# A nanobody against the loops of a blue copper protein

A surface built mostly from loops poses a mixed chemical problem: exposed backbone and polar side chains invite hydrogen bonds, while neighbouring prolines and aliphatic groups invite nonpolar contact. Here that surface belonged to a blue (type 1) copper domain-containing protein from Halobacteria, and the binder was a 113-residue nanobody. All structures and effects were computed by a predictive model, and no binding was measured.

Target: MKGAAGFDGSVADETDAKSPTVKVGAQSEKGPYAFDPAVIRVSTGTEVTWQWTGKGSVHNVVAKGGAFSSGDPVSDASATYSHTFEESGTYLYYCDPHRSLGMKGAVVVEK

Starting nanobody: QVQLQESGGGLVQAGGSLRLSCAASGNISSIYEIGWYRQAPGKEREFVAAITIYDSTYYADSVKGRFTISRDNAKNTVYLQMNSLKPEDTAVYYCASIGNGYWGQGTQVTVSS

Modelled complex:
Amino acid sequence: MKGAAGFDGSVADETDAKSPTVKVGAQSEKGPYAFDPAVIRVSTGTEVTWQWTGKGSVHNVVAKGGAFSSGDPVSDASATYSHTFEESGTYLYYCDPHRSLGMKGAVVVEK
Amino acid sequence: QVQLQESGGGLVQAGGSLRLSCAASGNISSIYEIGWYRQAPGKEREFVAAITIYDSTYYADSVKGRFTISRDNAKNTVYLQMNSLKPEDTAVYYCASIGNGYWGQGTQVTVSS
Repeated sequence: MKGAAGFDGSVADETDAKSPTVKVGAQSEKGPYAFDPAVIRVSTGTEVTWQWTGKGSVHNVVAKGGAFSSGDPVSDASATYSHTFEESGTYLYYCDPHRSLGMKGAVVVEK
Repeated sequence: QVQLQESGGGLVQAGGSLRLSCAASGNISSIYEIGWYRQAPGKEREFVAAITIYDSTYYADSVKGRFTISRDNAKNTVYLQMNSLKPEDTAVYYCASIGNGYWGQGTQVTVSS
């Protein structure tokens, strides 16, 4: 997670959460080009929901290796995307338009 | 503070081309992404294209292949080359410093059939 916009080195522990959320387009020092929290930890079977702030032109959520994708980038503040994590592992993901600005995150899935 | 000034709008026949310019001044170091939005009468403002300081570009599906965004750092100017224009491209086009929310005044583009 080095270079991730808005990342402070901590992992948000959401293993007890039923429906954890991640903001898309959260504020960073370069502007609204962050996922917040940048790194979350969840249990297997958890549905994570990404919620757009509506800031920062367009964003999407795309997993390295293709495990999940929200599709074409969108800008609407009402946009959401959800994915259920069935298998343990660490899933890195990016916003394609803003990858070079450090807009990336991780979901750590534990049994 | 960032000031953005658009230019290059006008009337053009369908199939024609225009190039819009967006000149930036003020606190240039605060700009990480400049984009173009457009608003037709009675419609919401919509995203058209954007470019980051690292030259990453993105386009709305409706303009992909027809529009090209670019920038000239020496002039602090971002361009939108609009080719194969259609009547549905008719709108006021706004330049924005997206990360900090500054907007230009807009330039009218009218595409006649």

Numbering runs sequentially along each chain rather than following an antibody scheme, and mutations always refer to the binder. Each variant was made from, and compared with, the working design, the best found up to that point.

## The polar contact in CDR1 and its surroundings

E33G/Y54E was predicted to bind far more weakly than the starting design. Binder E33, in CDR1, had hydrogen-bonded to target Y33, S57 and H98, while binder Y54, in CDR2, had rested against the target's helical S100 and L101. Glycine cannot replace those bonds, and glutamate is a poor partner for leucine, but without a reliable pose neither loss could be singled out.

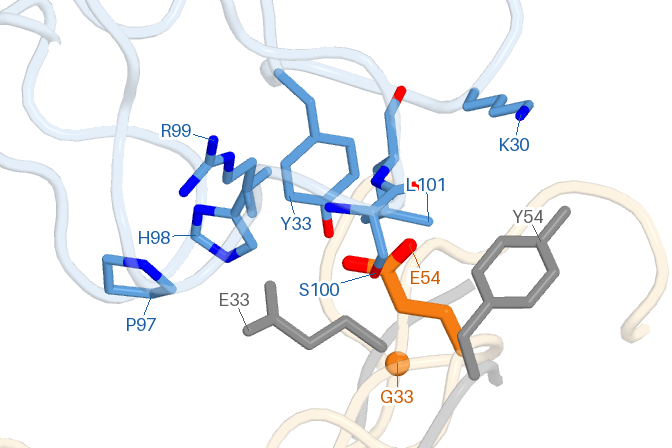
E33G/Y54E overlaid on the earlier pose near target Y33, H98, S100 and L101, with old side chains gray, new ones orange and target residues blue. Only one of the repeated predictions is pictured each time, with dashes for its possible hydrogen bonds; some don't hold up in repeat predictions, and the text doesn't count them.

Put simply, E33Y/Y54R made the modelled binder hold much less tightly. No dependable pose emerged. Tyrosine can form hydrogen bonds, but probably could not reproduce the geometry of the smaller carboxylate, and arginine introduced charge where a ring had met target L101.

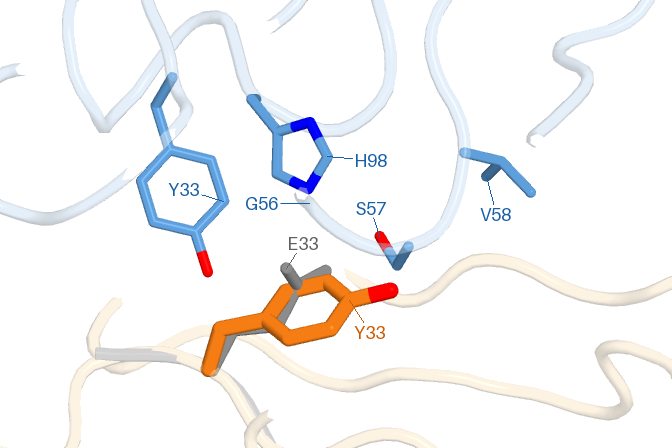
E33Y overlaid on the earlier pose beside target Y33, S57 and H98.

The Y32D/G99R variant was expected to bind far less tightly too. Binder Y32 had leaned on target K30, and the backbone of G99, in CDR3, had hydrogen-bonded to target Y33. Aspartate might in principle pair with the lysine, but the model could not place this variant with confidence.

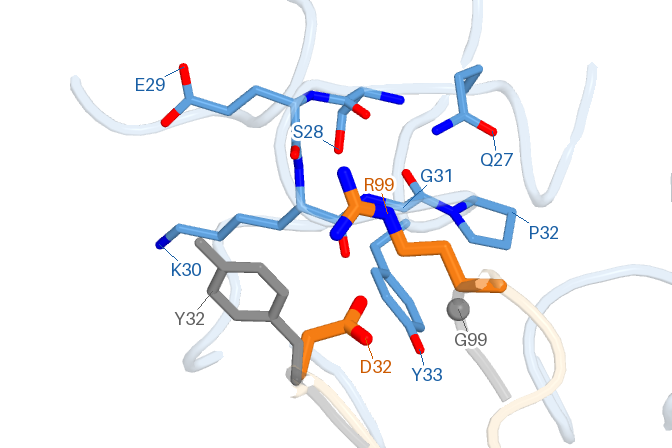
Y32D/G99R overlaid on the earlier pose along target K30, G31, P32 and Y33.

## Around the target's G54–V58 loop

Computationally, A50W/I98Y compared very unfavorably with the working design. Binder A50, in CDR2, had only grazed target S57, and I98, in CDR3, had lain against target G56 and S57. Large aromatic rings may have crowded this loop, although the uncertain pose left that unconfirmed.

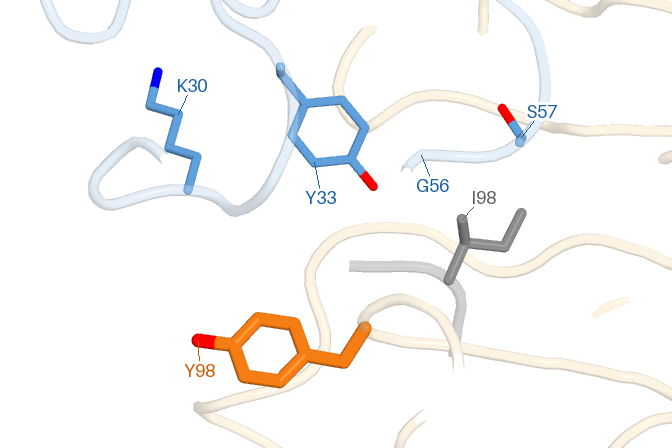
I98Y overlaid on the earlier pose near target G56 and S57.

When S56Y/I98Q was assessed, its predicted binding was better, and it became the working design. In CDR2, binder S56 had hydrogen-bonded to target S100; tyrosine instead bonded to target D96 and lay against D96 and P97. Glutamine at 98 contacted target K55 and hydrogen-bonded to the backbone of G54, G56 and S57, which an isoleucine side chain cannot do. Binder Y32 also reached target L101, while G99 lost its backbone bond. Either mutation, or both, could have supplied the gain.

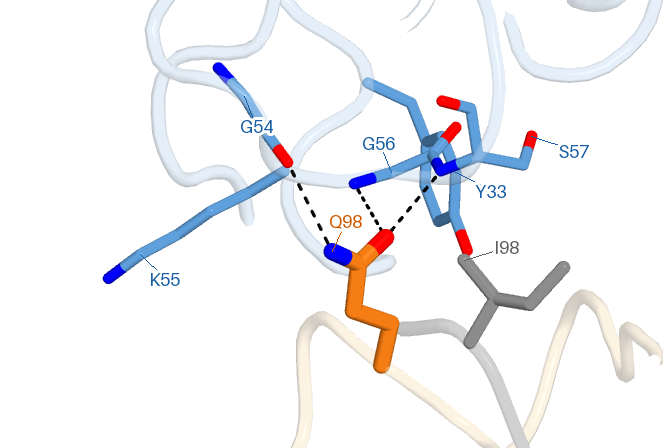
I98Q beside target G54, K55, G56 and S57.

## CDR2 and its neighbours along the D96–L101 stretch

For Y32F/Y54A, the prediction was weaker binding. Phenylalanine preserved the contacts of position 32 with target K30 and L101, whereas alanine at 54 lost L101 and only brushed S100. Binder framework residue F47 gained target S75, and Q98 lost its bond to target G54. The missing ring at 54 seemed the likelier cost.

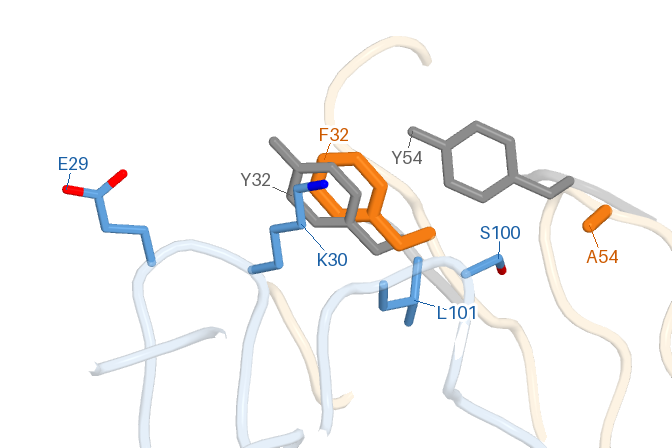
Y32F/Y54A near target K30, S100 and L101.

Y56I/Q98G loosened the modelled binder's hold. Isoleucine met target L101 instead of D96 and P97, and glycine at 98 kept only faint contact with target G56 and S57. Both positions had given up hydrogen bonds, a plausible reason for the decline.

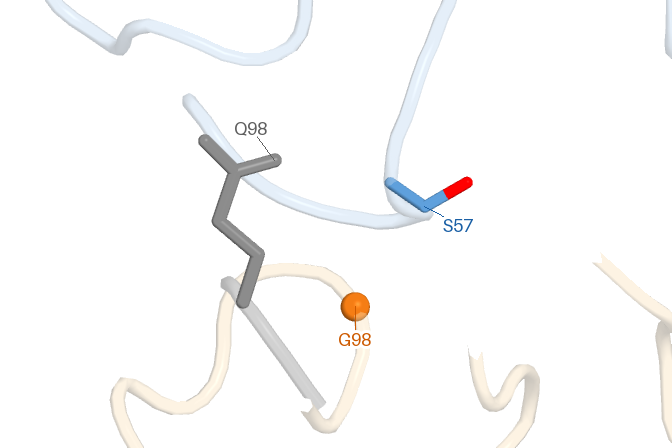
Q98G near target S57, with the old binder overlaid on the new pose.

The E33G/Y56L variant was expected to bind much less tightly than the working design, and it had no reliable pose. It removed the side chains that had bonded to target Y33, S57 and H98 and to target D96, and neither replacement offered a polar substitute.

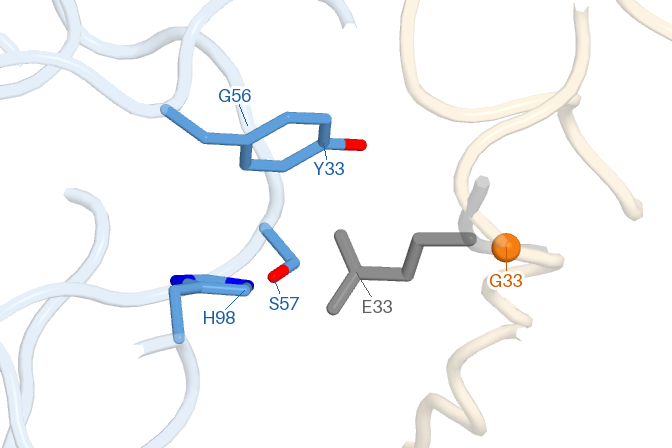
E33G overlaid on the earlier pose near target Y33, S57 and H98.

In the calculations, I53S/Y58F bound less favorably. Both positions lie in CDR2. Serine gave up the marginal contact of I53 with target L101, and phenylalanine kept target V58 while exchanging P73 for P97. These small differences did not clearly explain the result.

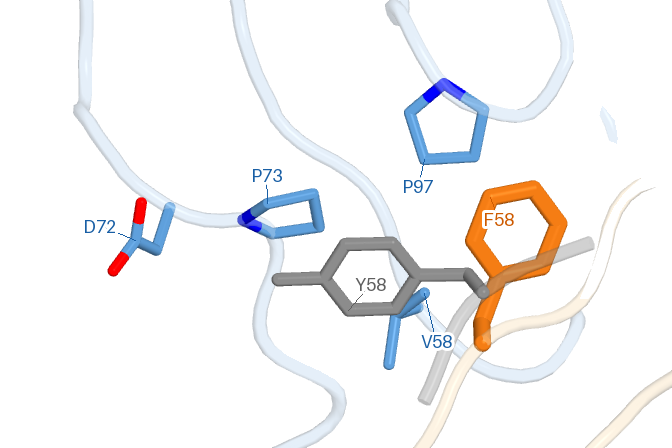
Y58F among target V58, D72, P73 and P97.

Y32R/E33L was judged far worse in predicted binding, with no trustworthy pose. Arginine put positive charge where binder Y32 had met target K30 and L101. Leucine resembles glutamate in size but cannot accept its hydrogen bonds, suggesting that filling the space at 33 was not enough.

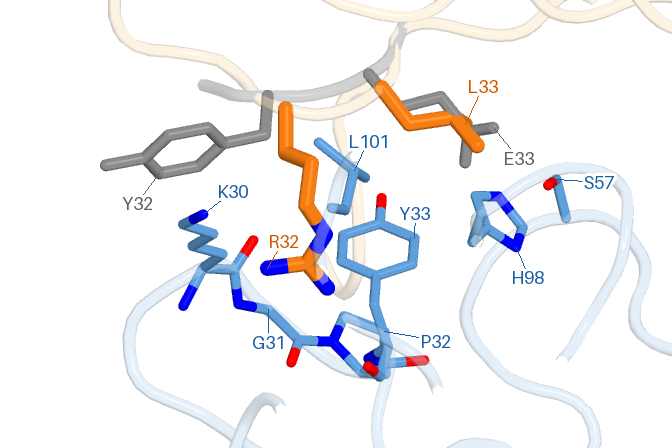
Y32R/E33L overlaid on the earlier pose near target K30, Y33, S57, H98 and L101.

With D55G/Y56S, predicted affinity fell sharply. Binder position 55 had no stable target contact before or after. Serine at 56 returned to target S100, abandoning D96 and P97, and binder Q98 lost its bond to target G56. This pointed to the value of Y56, although glycine might also have made CDR2 too flexible.

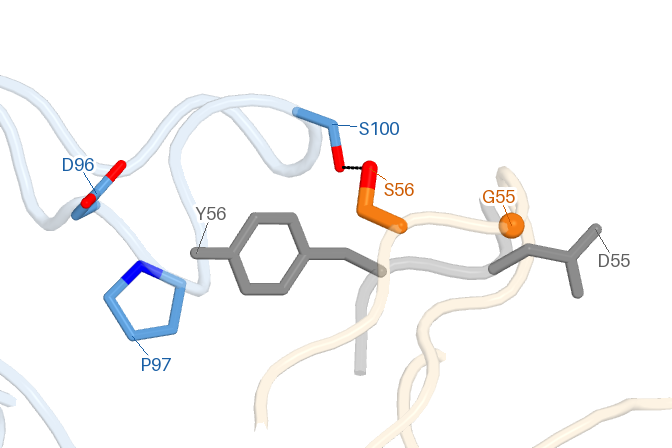
D55G/Y56S near target D96, P97 and S100.

Y54F/Y56H made the modelled binder hold less tightly. Phenylalanine kept target S100 but lost L101, and histidine found no lasting partner, so aromatic character alone apparently did not suffice. Elsewhere, binder Q98 lost its bond to target G54. New contacts from binder F47 to target S75 and binder Q98 to target P32 did not compensate, nor did the separation of binder D61 from the like-charged target D72.

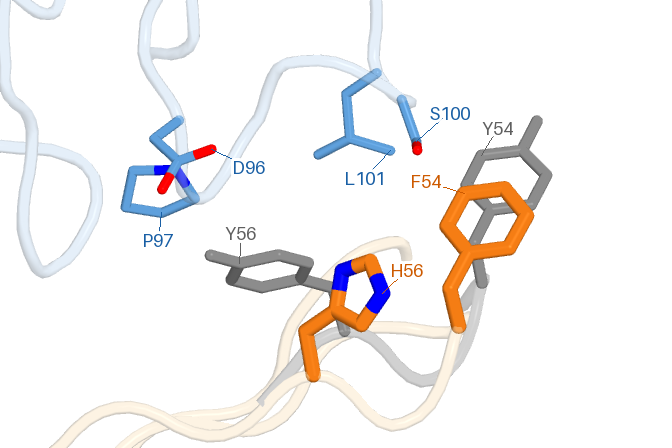
Y54F/Y56H beside target D96, P97, S100 and L101.

## The flanking positions 32 and 58

The Y32D/Y58G variant was expected to bind far less tightly. Aspartate traded target K30 and L101 for a hydrogen bond to S100, while glycine lost target P73 and merely skimmed V58 and S75. The pose shifted: binder T52 reached target P97 and binder D61 left target D72, but binder E33 no longer lay against target Y33, nor binder Y54 against target L101. Removing nonpolar support at both positions may have unseated the binder.

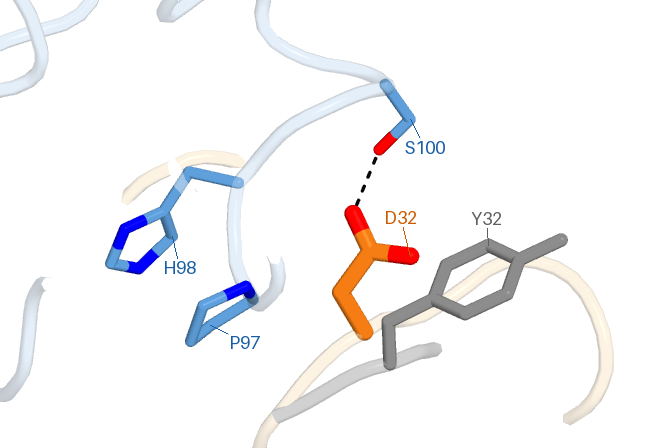
Y32D near target P97, H98 and S100, with the old binder overlaid on the new pose.

Computationally, Y32V/Y58T compared favorably, and it became the working design. Valine kept target L101 and exchanged K30 for Y33; threonine kept target V58 and released P73. The same tyrosines had been removed as in Y32D/Y58G, but these compact, branched replacements retained nonpolar surface, which may explain the contrast.

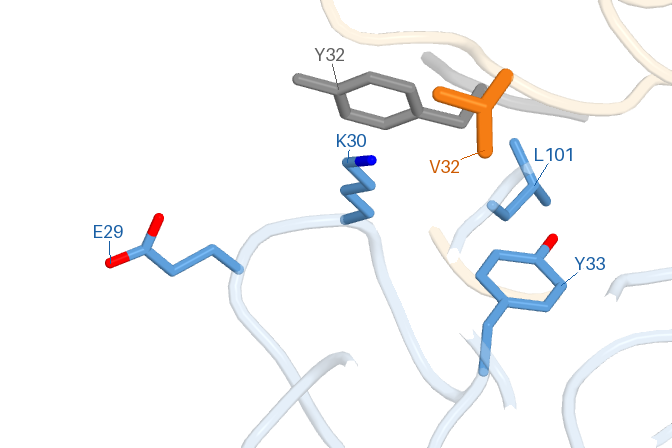
Y32V among target E29, K30, Y33 and L101.

## CDR3 and the central contact

The predicted binding of Q98E/G99K was judged better, and both mutations were carried forward. Binder Q98 had by then been bonding to the backbone of target G54 and G56 and touching K55. Glutamate bonded to the backbone of target G56 and S57 and lay against P32 and G56. Lysine extended along target K30 and G31, where glycine had only grazed P32. Binder framework residue Y37 gained a bond to the backbone of target S57, and binder T58 reached target P97. Broader contact was a likelier explanation than charge pairing, since no salt bridge appeared.

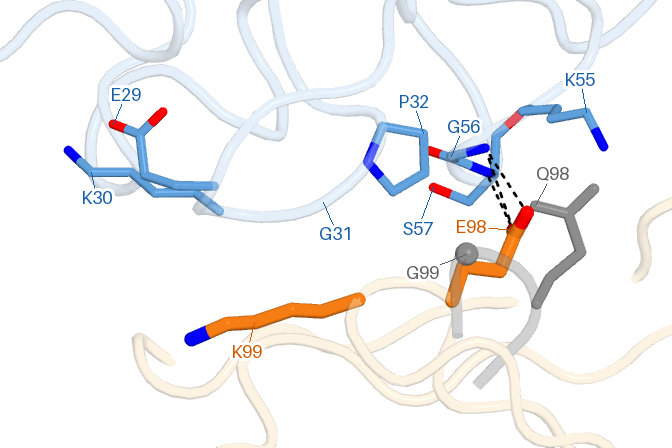
Q98E/G99K beside target K30, G31, P32, G56 and S57.

For E33F/I53Y, the forecast was much weaker binding, without a credible pose. Phenylalanine could not maintain the hydrogen bonds to target Y33, S57 and H98, and tyrosine added bulk where binder I53 had just reached target L101.

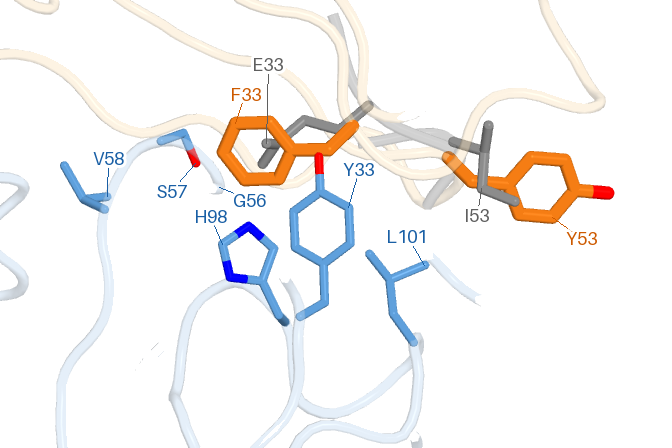
E33F/I53Y overlaid on the earlier pose near target Y33, S57, H98 and L101.

## What the site asks of a binder

The best design carried Y32V/S56Y/Y58T/I98E/G99K. It had a confidently modelled interface and was predicted to bind far better than the starting nanobody.

Final nanobody: QVQLQESGGGLVQAGGSLRLSCAASGNISSIVEIGWYRQAPGKEREFVAAITIYDYTTYADSVKGRFTISRDNAKNTVYLQMNSLKPEDTAVYYCASEKNGYWGQGTQVTVSS

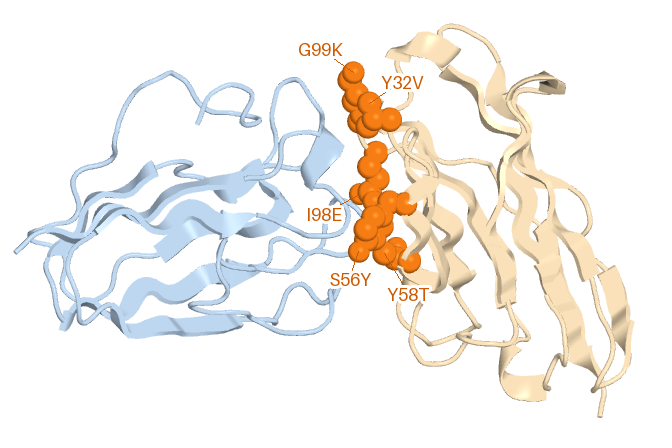
The final complex, with the target pale blue, the binder pale orange and side chains that differ from the start shown as orange spheres.

Because mutations always came in pairs, individual preferences remain inferences. The predictions most consistently favored keeping binder E33 bonded to target Y33, S57 and H98: every variant that replaced it lost a reliable pose. They also favored tyrosine at binder 54 against target S100 and L101, and at binder 56 against target D96 and P97, although the final Y56 no longer showed its hydrogen bond.

Around that core, the predictions favored compact, branched side chains at binder 32, facing target Y33 and L101, and at binder 58, facing target V58 and P97. Binder 98 suited glutamine or glutamate, which could bond to the backbone around target G56, with framework Y37 and F47 supporting the same loop. Lysine at binder 99 added contact with target K30 and G31, though arginine there had fared badly alongside Y32D. The predictions argued against charge at binder 32 or 54, glycine at 33, 58 or 98, and added aromatic bulk at 33 or at 50 and 98 together.